# Shaping an antibody interface against a Dorea acyl carrier-related protein

The target is a peptide maturation system acyl carrier-related protein from Dorea, possibly one domain of it: MEIEKKLEDIFRYVGIDFGVNEKLRGENLLGIKIGLKARDLLIIYLKIEKMFKIKIPEKAIVNGEFNTYWSILNIIKNEKGIK

The starting binder is an antibody Fv: VH: QVQLQQSDAELVKPGASVKISCKASGYTVTGYLMHWVKQKPEQGLEWIGYITPYDGVAKYNEKFKGKATLTADKSSSTAYMQLNSLTSEDSAVYFCKMQKEMYWGQGTTLTVSS VL: DIVMTQSQKFMSTSLGNRVSVTCKASQNDDDILAWFQQKPGQSPKTLIYSEFFRNSGVPDRFTGSGSGTDFTLTINNVQSEDLAEYFCQQFLSYPWTFGGGTKLEIK

This is the structural model for those sequences.
């Protein structure tokens, strides 16, 4: 709940409301339906590390795991040792 | 390039209602947020709320609940703000703003005069 | 509501100088804000989003900094076209409040 709410707030800042648009959570953030830019992903990345006090593993970025709401949520949960 | 075109300035009487439009062009995504901001002369900016045009869900600053109603027509990429029960305190410039790319409309001046 | 305070309402400087516009949040552990420029008679224009990142087309002499509750917009090598009012806005908690603004005057 707290993690999801904070992640949703980060996305609202870059202009996507995943709390309302739940069907979009699986869509590629850079794809046509979402339409975020590389700068937006960088903003999201930096905000996540600051707000959750974590370091996103370089391996997750290299493996292409930073590309949907769901995959990003999994990265955050893994780094905080949750489930 | 995204452009936000707002409707023309309005001169209205107290007690009336007005509907301001904001048309987005150059943008084809489904999940964007359209924000509305009030600016009175020589005063600060106030956030009114936003609407998600895709599904018509709005979030309001509590101060503007009952004053402002946000709607959208996704087929025309147009967001609307209706202001009700107008008083002189509603005289301001109103901006729409697309959060995703940080674009601002040109503003719509509302003058409420008897 | 989070209150955004820009304690300097007016600032005056000379061409080529460095100025710092400050914004203090009443609470903001998560640092979600933006900076805007508004020239006389124009709509606001986004300068810095995510406190660090310049918007497209914004000169590199504009930089954002700060954390926690204290945030700064720095304008290096001030130019005549920088005559404007500068606002911060927080996006952490609804309502998304603005600072009161700082008007920059160039001597």
């Amino acid at each position: 709940m707290e993690i999801e709410k904070k992640l949703e707030d980060i996305f609202r800042y870059v202009g996507i409301d995943f709390g309302v648009n739940e069907k979009l959570r699986g869509e590629n953030l850079l794809g046509i339906k979402i339409g975020l830019k590389a700068r937006d992903l960088l903003i999201i990345y930096l905000k996540i590390e600051k707000m959750f006090k974590i370091k996103i593993p370089e391996k997750a970025i290299v493996n292409g795991e930073f590309n949907t709401y769901w995959s990003i949520l999994n990265i955050i949960k893994n780094e905080k040792g949750i489930k | 390039q995204v452009q936000l075109q707002q409707s023309d300035a309005e001169l209205v009487k107290p007690g009336a209602s007005v509907k301001i439009s904001c048309k987005a062009s150059g943008y084809t995504v489904t999940g964007y947020l359209m924000h509305w901001v009030k600016q009175k002369p020589e005063q600060g900016l106030e956030w009114i709320g936003y609407i998600t045009p895709y599904d018509g869900v709005a979030k309001y600053n509590e101060k503007f609940k009952g004053k402002a109603t946000l709607t959208a027509d996704k087929s025309s990429s147009t967001a609307y703000m209706q202001l009700n029960s107008l008083t002189s305190e509603d005289s301001a410039v109103y901006f729409c703003k697309m959060q995703k790319e940080m674009y601002w409309g040109q503003g719509t001046t509302l003058t409420v005069s008897s | 509501d989070i209150v955004m305070t820009q304690s300097q309402k007016f600032m005056s400087t000379s061409l080529g100088n460095r100025v710092s516009v400050t914004c203090k949040a009443s609470q903001n552990d998560d640092d979600i804000l933006a900076w805007f420029q508004q020239k006389p008679g124009q709509s606001p224009k986004t300068l810095i989003y995510s406190e660090f990142f310049r918007n497209s087309g914004v000169p590199d002499r504009f930089t954002g900094s700060g954390s926690g509750t204290d945030f700064t917009l720095t304008i290096n090598n001030v130019q005549s076209e920088d005559l404007a009012e500068y606002f911060c806005q927080q996006f952490l908690s609804y309502p998304w409040t603005f600072g009161g603004g700082t008007k920059l005057e160039i001597k």

Numbering runs sequentially along each chain. Binder residues carry HC (heavy chain) or LC (light chain), and unprefixed residues are the target's. All structures and binding effects here come from computation and would need testing at the bench.

The site centres on Tyr13, which both chains contact. The heavy chain covers the stretch from Arg12 to Val20 and the loop around Ile34. The light chain lies along a helical face where Arg39, Lys47 and Lys50 flank the hydrophobic Leu42, Ile43 and Leu46.

## Around Arg12, Tyr13 and Met51

Step 1, HC p.Leu33Tyr + LC p.Phe91Met, scores far below the starting design. Originally HC Leu33 rests against Arg12 and Gly15, and LC Phe91 against Tyr13. The variant cannot be placed reliably on the target, so there are no new contacts to explain the drop. The start remains the running best.

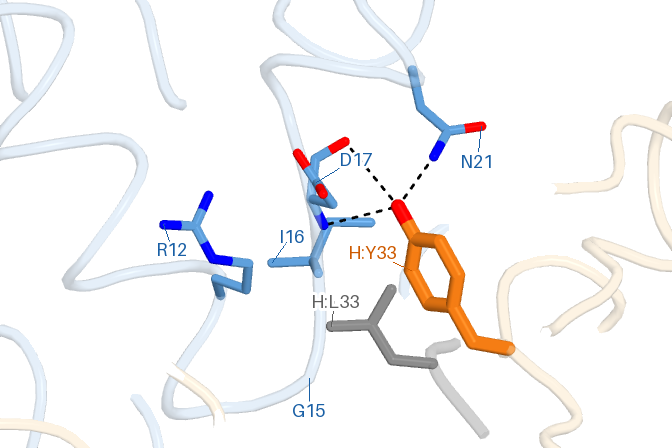
HC p.Leu33Tyr near Arg12, Gly15 and Asp17, with the old side chain gray, the new one orange and target residues blue. In every panel, a dashed line is a polar contact in that particular model; the text follows the consensus of the predictions, so the two can differ.

Step 2, LC p.Asp30Tyr + LC p.Tyr94Asp, is predicted to bind more tightly. Both old side chains only graze the target. Now LC Tyr30 lies against Lys6 and Met51, and LC Asp94 forms a salt bridge with Arg12. HC Asp55 also gains a hydrogen bond to Asn21, and HC Lys59 pairs with Asp17. Added packing and charge pairing may both help, and both swaps are kept.

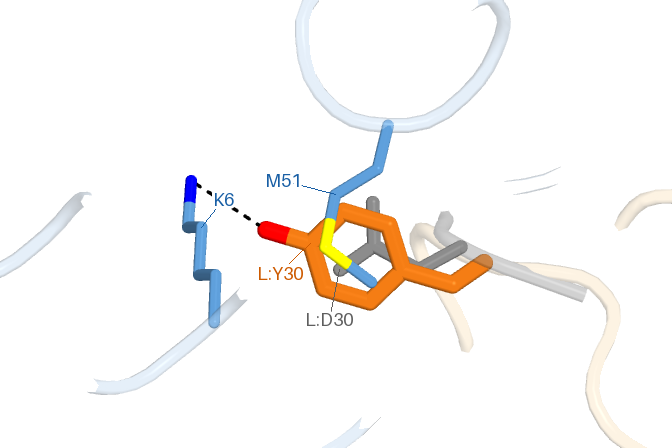
LC p.Asp30Tyr beside Lys6 and Met51.

Step 3, LC p.Ile32Met + LC p.Leu92Tyr + LC p.Trp96Tyr, comes out ahead in the prediction and becomes the running best. The flexible LC Met32 adds Asp9 to its contacts with Tyr13 and Lys47, and LC Tyr92 reaches Met51, where leucine only brushed Asp9. LC Tyr96 largely lets go of Arg12, and the salt bridges from step 2 disappear. The new packing may outweigh those losses.

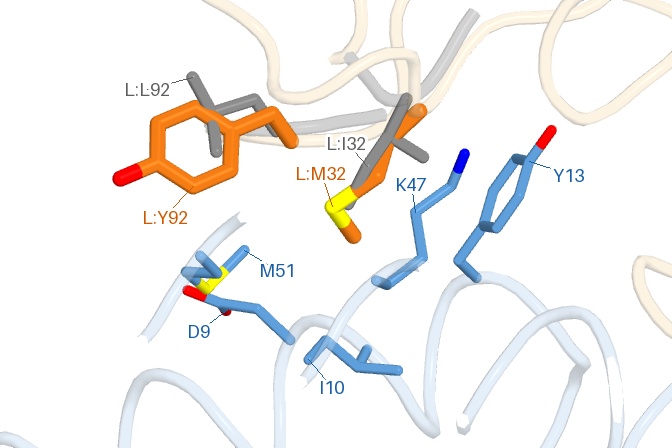
LC p.Ile32Met + LC p.Leu92Tyr among Asp9, Tyr13, Lys47 and Met51.

## The Gly15 to Asp17 loop

Step 4, HC p.Tyr32Phe + LC p.Leu33Ile, is predicted to be neutral and is set aside. HC Phe32 settles against Gly15, Ile16, Gly35 and Leu36, a patch the tyrosine hardly reached, but HC Val29 and HC Thr30 release Ile34 and Lys33. That looks like an even trade. LC Ile33 retains the backbone hydrogen bond to Tyr13.

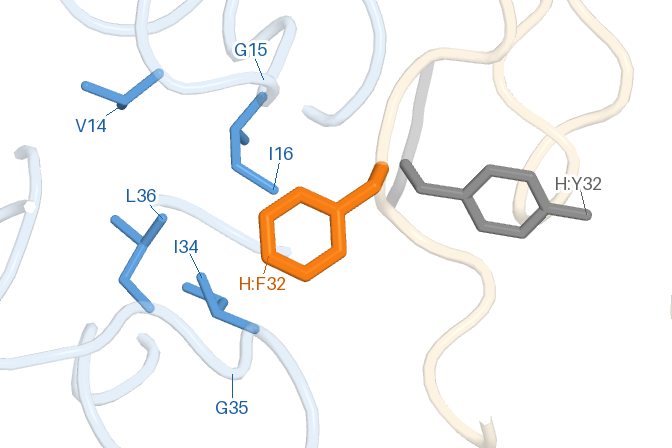
HC p.Tyr32Phe with Gly15, Ile16, Gly35 and Leu36.

In step 5, HC p.Tyr50Phe + LC p.Arg54Ile is expected to reduce affinity. HC Phe50 still covers Arg12 but lacks the hydroxyl that bonded to Asp17. LC Ile54 loses the arginine's backbone hydrogen bond to Arg39, and HC Asp55 parts from Val20 and Asn21. Lost polar contacts on either chain could be responsible, and neither swap is kept.

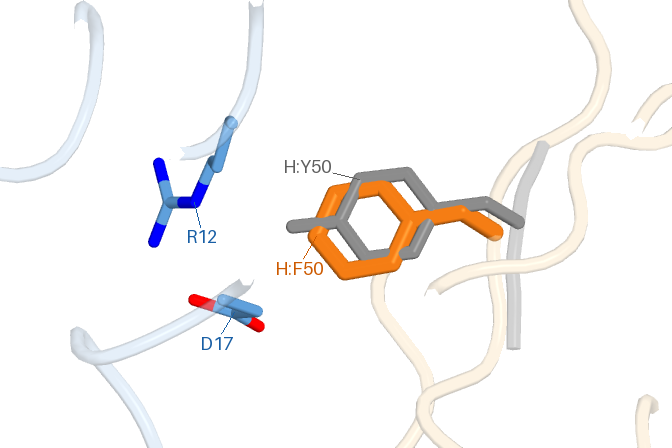
HC p.Tyr50Phe beside Arg12 and Asp17.

Step 6, HC p.Leu33Ser + LC p.Leu33Trp, scores below the running best and is dropped. HC Ser33 makes a backbone hydrogen bond with Gly15 but gives up leucine's packing against Arg12 and Gly15, while neighbouring contacts with Lys33 and Ile34 lapse. LC Trp33 keeps the backbone bond to Tyr13. Serine may be too small here, though the bulky tryptophan could also contribute.

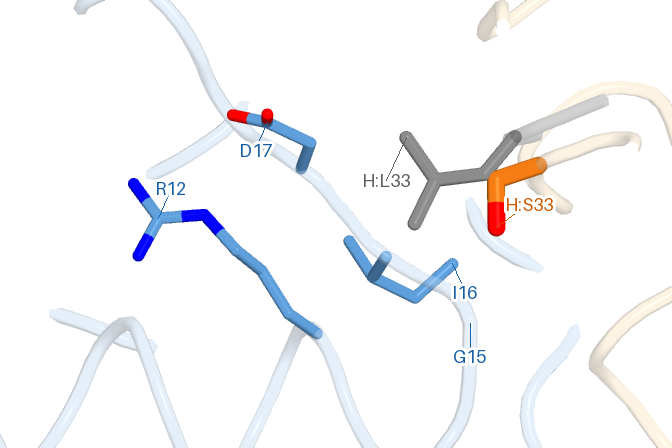
HC p.Leu33Ser with Arg12, Gly15, Ile16 and Asp17.

## The helical face under the light chain

Step 7, HC p.Thr52Val + LC p.Tyr30Phe, scores level with the running best, which stands. HC Val52 touches Val20 as threonine did, and LC Phe30 stays against Lys50 and Met51, though without the backbone bond to Lys47. The ring at LC position 30 seems to matter more than its hydroxyl.

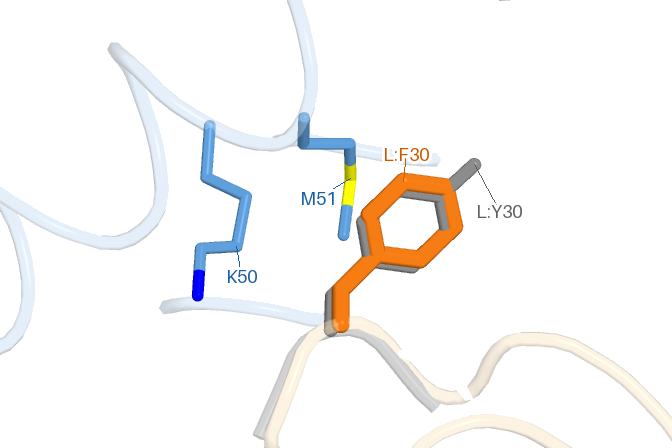
LC p.Tyr30Phe beside Lys50 and Met51.

Step 8, LC p.Phe91Met + LC p.Tyr96Ala, leaves predicted binding about unchanged and is not adopted. LC Met91 takes over the packing against Tyr13, and LC Ala96 gives up only a glancing contact with Arg12. Tolerance of this methionine points to HC Tyr33 as the likelier problem in step 1, although the background has since changed.

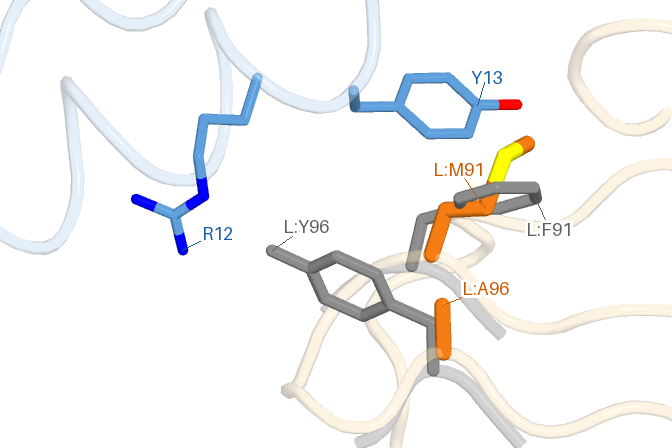
LC p.Phe91Met + LC p.Tyr96Ala with Arg12 and Tyr13.

In step 9, HC p.Asp55Pro + LC p.Ser50Tyr comes out even in the prediction. LC Tyr50 reaches Val14 and hydrogen-bonds to Asp40, but sacrifices serine's bonds to Tyr13 and Lys47. HC Pro55 keeps Val20 and loses the bond to Asn21, which the HC Tyr54 backbone picks up. Gains and losses apparently cancel, and the running best stays.

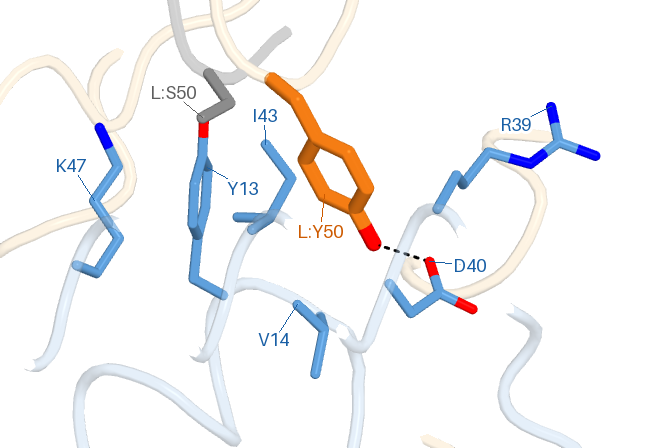
LC p.Ser50Tyr among Tyr13, Val14, Asp40, Ile43 and Lys47.

Step 10, LC p.Tyr30Val + LC p.Asp31Ser, is predicted to bind far more weakly and is discarded. LC Val30 makes no lasting contact where the ring covered Lys50 and Met51. LC Ser31 keeps the backbone bond to Lys47 but loses the packing and salt bridge with Lys50, and LC Tyr92 leaves Met51. Removing ring and charge together probably loosens this whole edge.

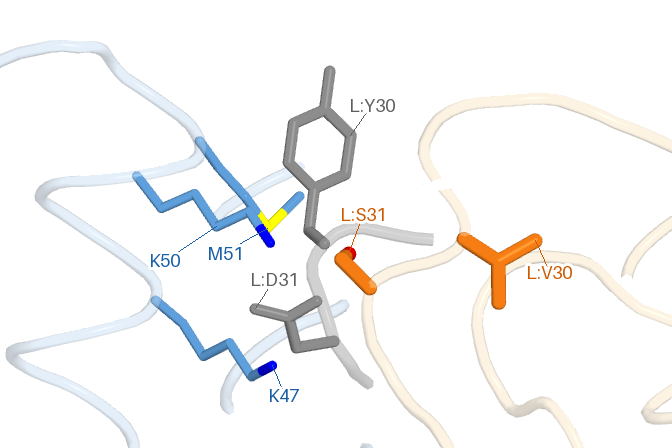
LC p.Tyr30Val + LC p.Asp31Ser near Lys47, Lys50 and Met51.

## The Asn21 edge and the Ile43 patch

Step 11, HC p.Asp55Ser + LC p.Leu33Ile, is expected to enhance affinity, and both swaps carry forward. HC Ser55 leaves Val20 but keeps the hydrogen bond to Asn21, which HC Thr52 and HC Tyr54 now also engage. LC Ile33 preserves the backbone bond to Tyr13. The small, uncharged serine may let its loop close around Asn21, though it is never tested alone.

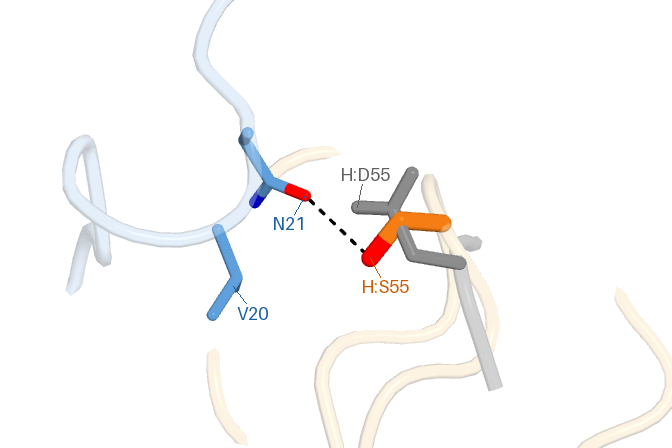
HC p.Asp55Ser beside Val20 and Asn21.

Step 12, HC p.Ser55Gly + HC p.Lys59Arg + LC p.Phe53Leu, falls behind in the prediction and is dropped. HC Gly55 and HC Thr52 both lose Asn21. HC Arg59, replacing a scarcely engaged lysine, puts positive charge near Arg12. LC Leu53 reaches only Ile43, whereas the ring also spanned Leu42 and Leu46. Any of these could account for the decline.

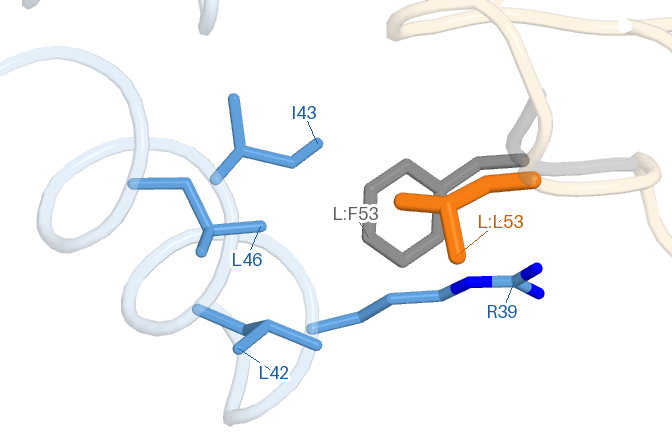
LC p.Phe53Leu with Arg39, Leu42, Ile43 and Leu46.

In step 13, HC p.Tyr50Phe + HC p.Thr52His is predicted to be strongly deleterious and is rejected. HC Phe50 again forfeits the hydrogen bond to Asp17. HC His52 still bonds to Asn21 but loses threonine's packing there, and HC Tyr54 comes away from Asn21 and Leu24. The larger histidine may disturb the loop, compounding the missing hydroxyl.

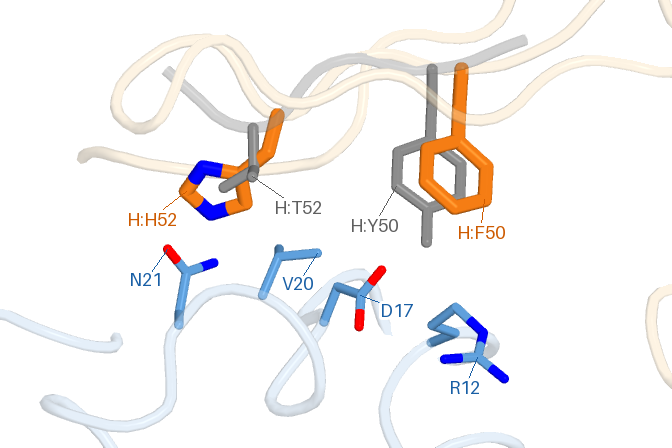
HC p.Tyr50Phe + HC p.Thr52His near Arg12, Asp17, Val20 and Asn21.

Step 14, HC p.Ser55Gln + LC p.Phe91Tyr, scores about the same as the running best and is not kept. HC Gln55 maintains the Asn21 hydrogen bond and adds packing against Val20 and Asn21, but HC Thr52 loses its hold on Asn21, perhaps offsetting the gain. LC Tyr91 meets Tyr13 as phenylalanine did.

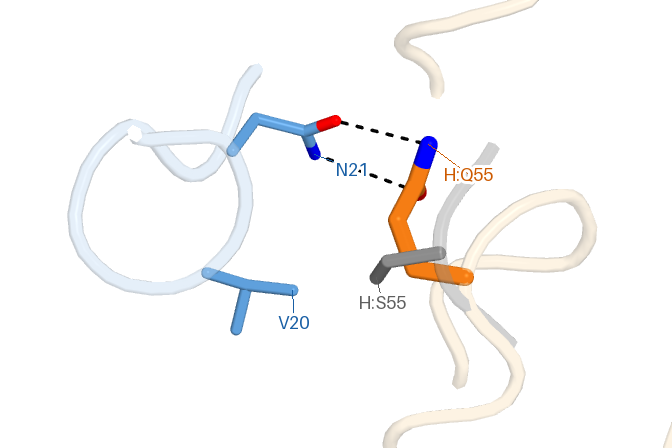
HC p.Ser55Gln beside Val20 and Asn21.

Step 15, HC p.Thr52Val + LC p.Tyr96Trp, is expected to leave affinity much as it is, so the running best holds. Lacking a hydroxyl, HC Val52 shifts from Asn21 to Val20, and HC Tyr54 and HC Ser55 also release Asn21. Meanwhile LC Trp96 leans on Arg12 and the salt bridges from step 2 return, plausibly compensating.

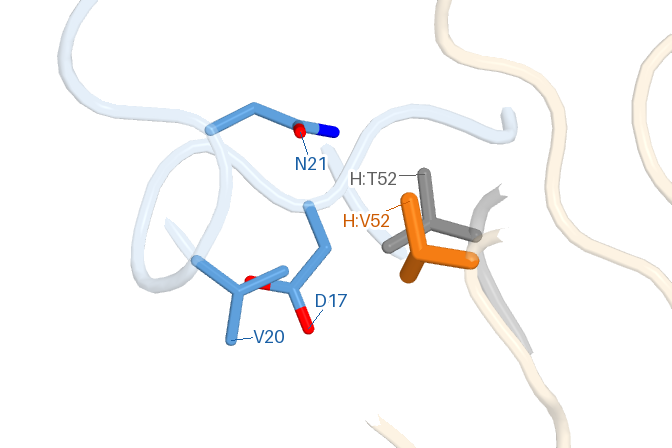
HC p.Thr52Val with Asp17, Val20 and Asn21.

## The Ile34 loop and Asp40

Step 16, HC p.Val29Ser + HC p.Lys100Asn, is predicted to be beneficial, and both swaps are kept. Where valine touched Ile34 and Gly35, HC Ser29 contacts Lys33 and Ile34 and hydrogen-bonds to the Ile34 backbone, as HC Lys100 previously did. HC Asn100 leaves Gly15, Ile34 and Leu36 to bond with Asp40 and the Val14 backbone. These short polar side chains may complement each other, but their contributions cannot be separated.

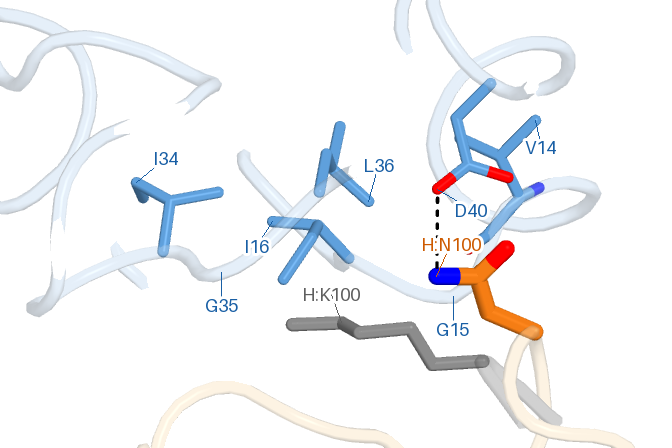
HC p.Lys100Asn among Val14, Gly15, Ile34, Leu36 and Asp40.

## The interface as a whole

The overall best design combines steps 2, 3, 11 and 16. It scores far above the start, and its interface is modelled with confidence.

Its sequence is: VH: QVQLQQSDAELVKPGASVKISCKASGYTSTGYLMHWVKQKPEQGLEWIGYITPYSGVAKYNEKFKGKATLTADKSSSTAYMQLNSLTSEDSAVYFCKMQNEMYWGQGTTLTVSS VL: DIVMTQSQKFMSTSLGNRVSVTCKASQNDYDMIAWFQQKPGQSPKTLIYSEFFRNSGVPDRFTGSGSGTDFTLTINNVQSEDLAEYFCQQFYSDPYTFGGGTKLEIK

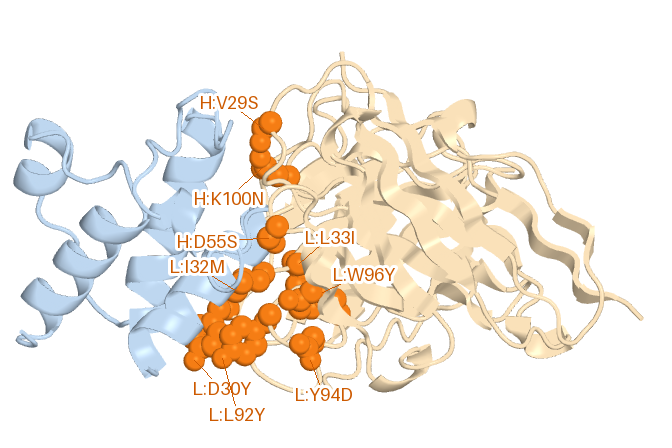
The whole final complex, with the target pale blue, the binder pale orange and side chains that differ from the start as orange spheres.

The predictions favor a binder that surrounds Tyr13, here with HC Gln99, LC Met32, LC Ser50, LC Phe91 and the LC Ile33 backbone. Along the helical face, they favor aromatics at LC positions 30 and 92 against Met51, an acidic LC Asp31 opposite Lys50, and the broad ring of LC Phe53 across the Ile43 patch.

On the heavy chain, they favor a medium-sized hydrophobic HC Leu33, the HC Tyr50 hydroxyl for Asp17, and small hydrogen-bonding residues at HC positions 52 and 55 around Asn21. Short polar side chains at HC positions 29 and 100 suit the target's backbone and Asp40. LC positions 91 and 96 appear more forgiving.

Because swaps always come in groups, the individual warnings are inferences. The predictions argue against tyrosine or serine at HC position 33, removing the HC Tyr50 hydroxyl, histidine at HC position 52, shrinking LC Phe53, and stripping ring and charge together from LC positions 30 and 31.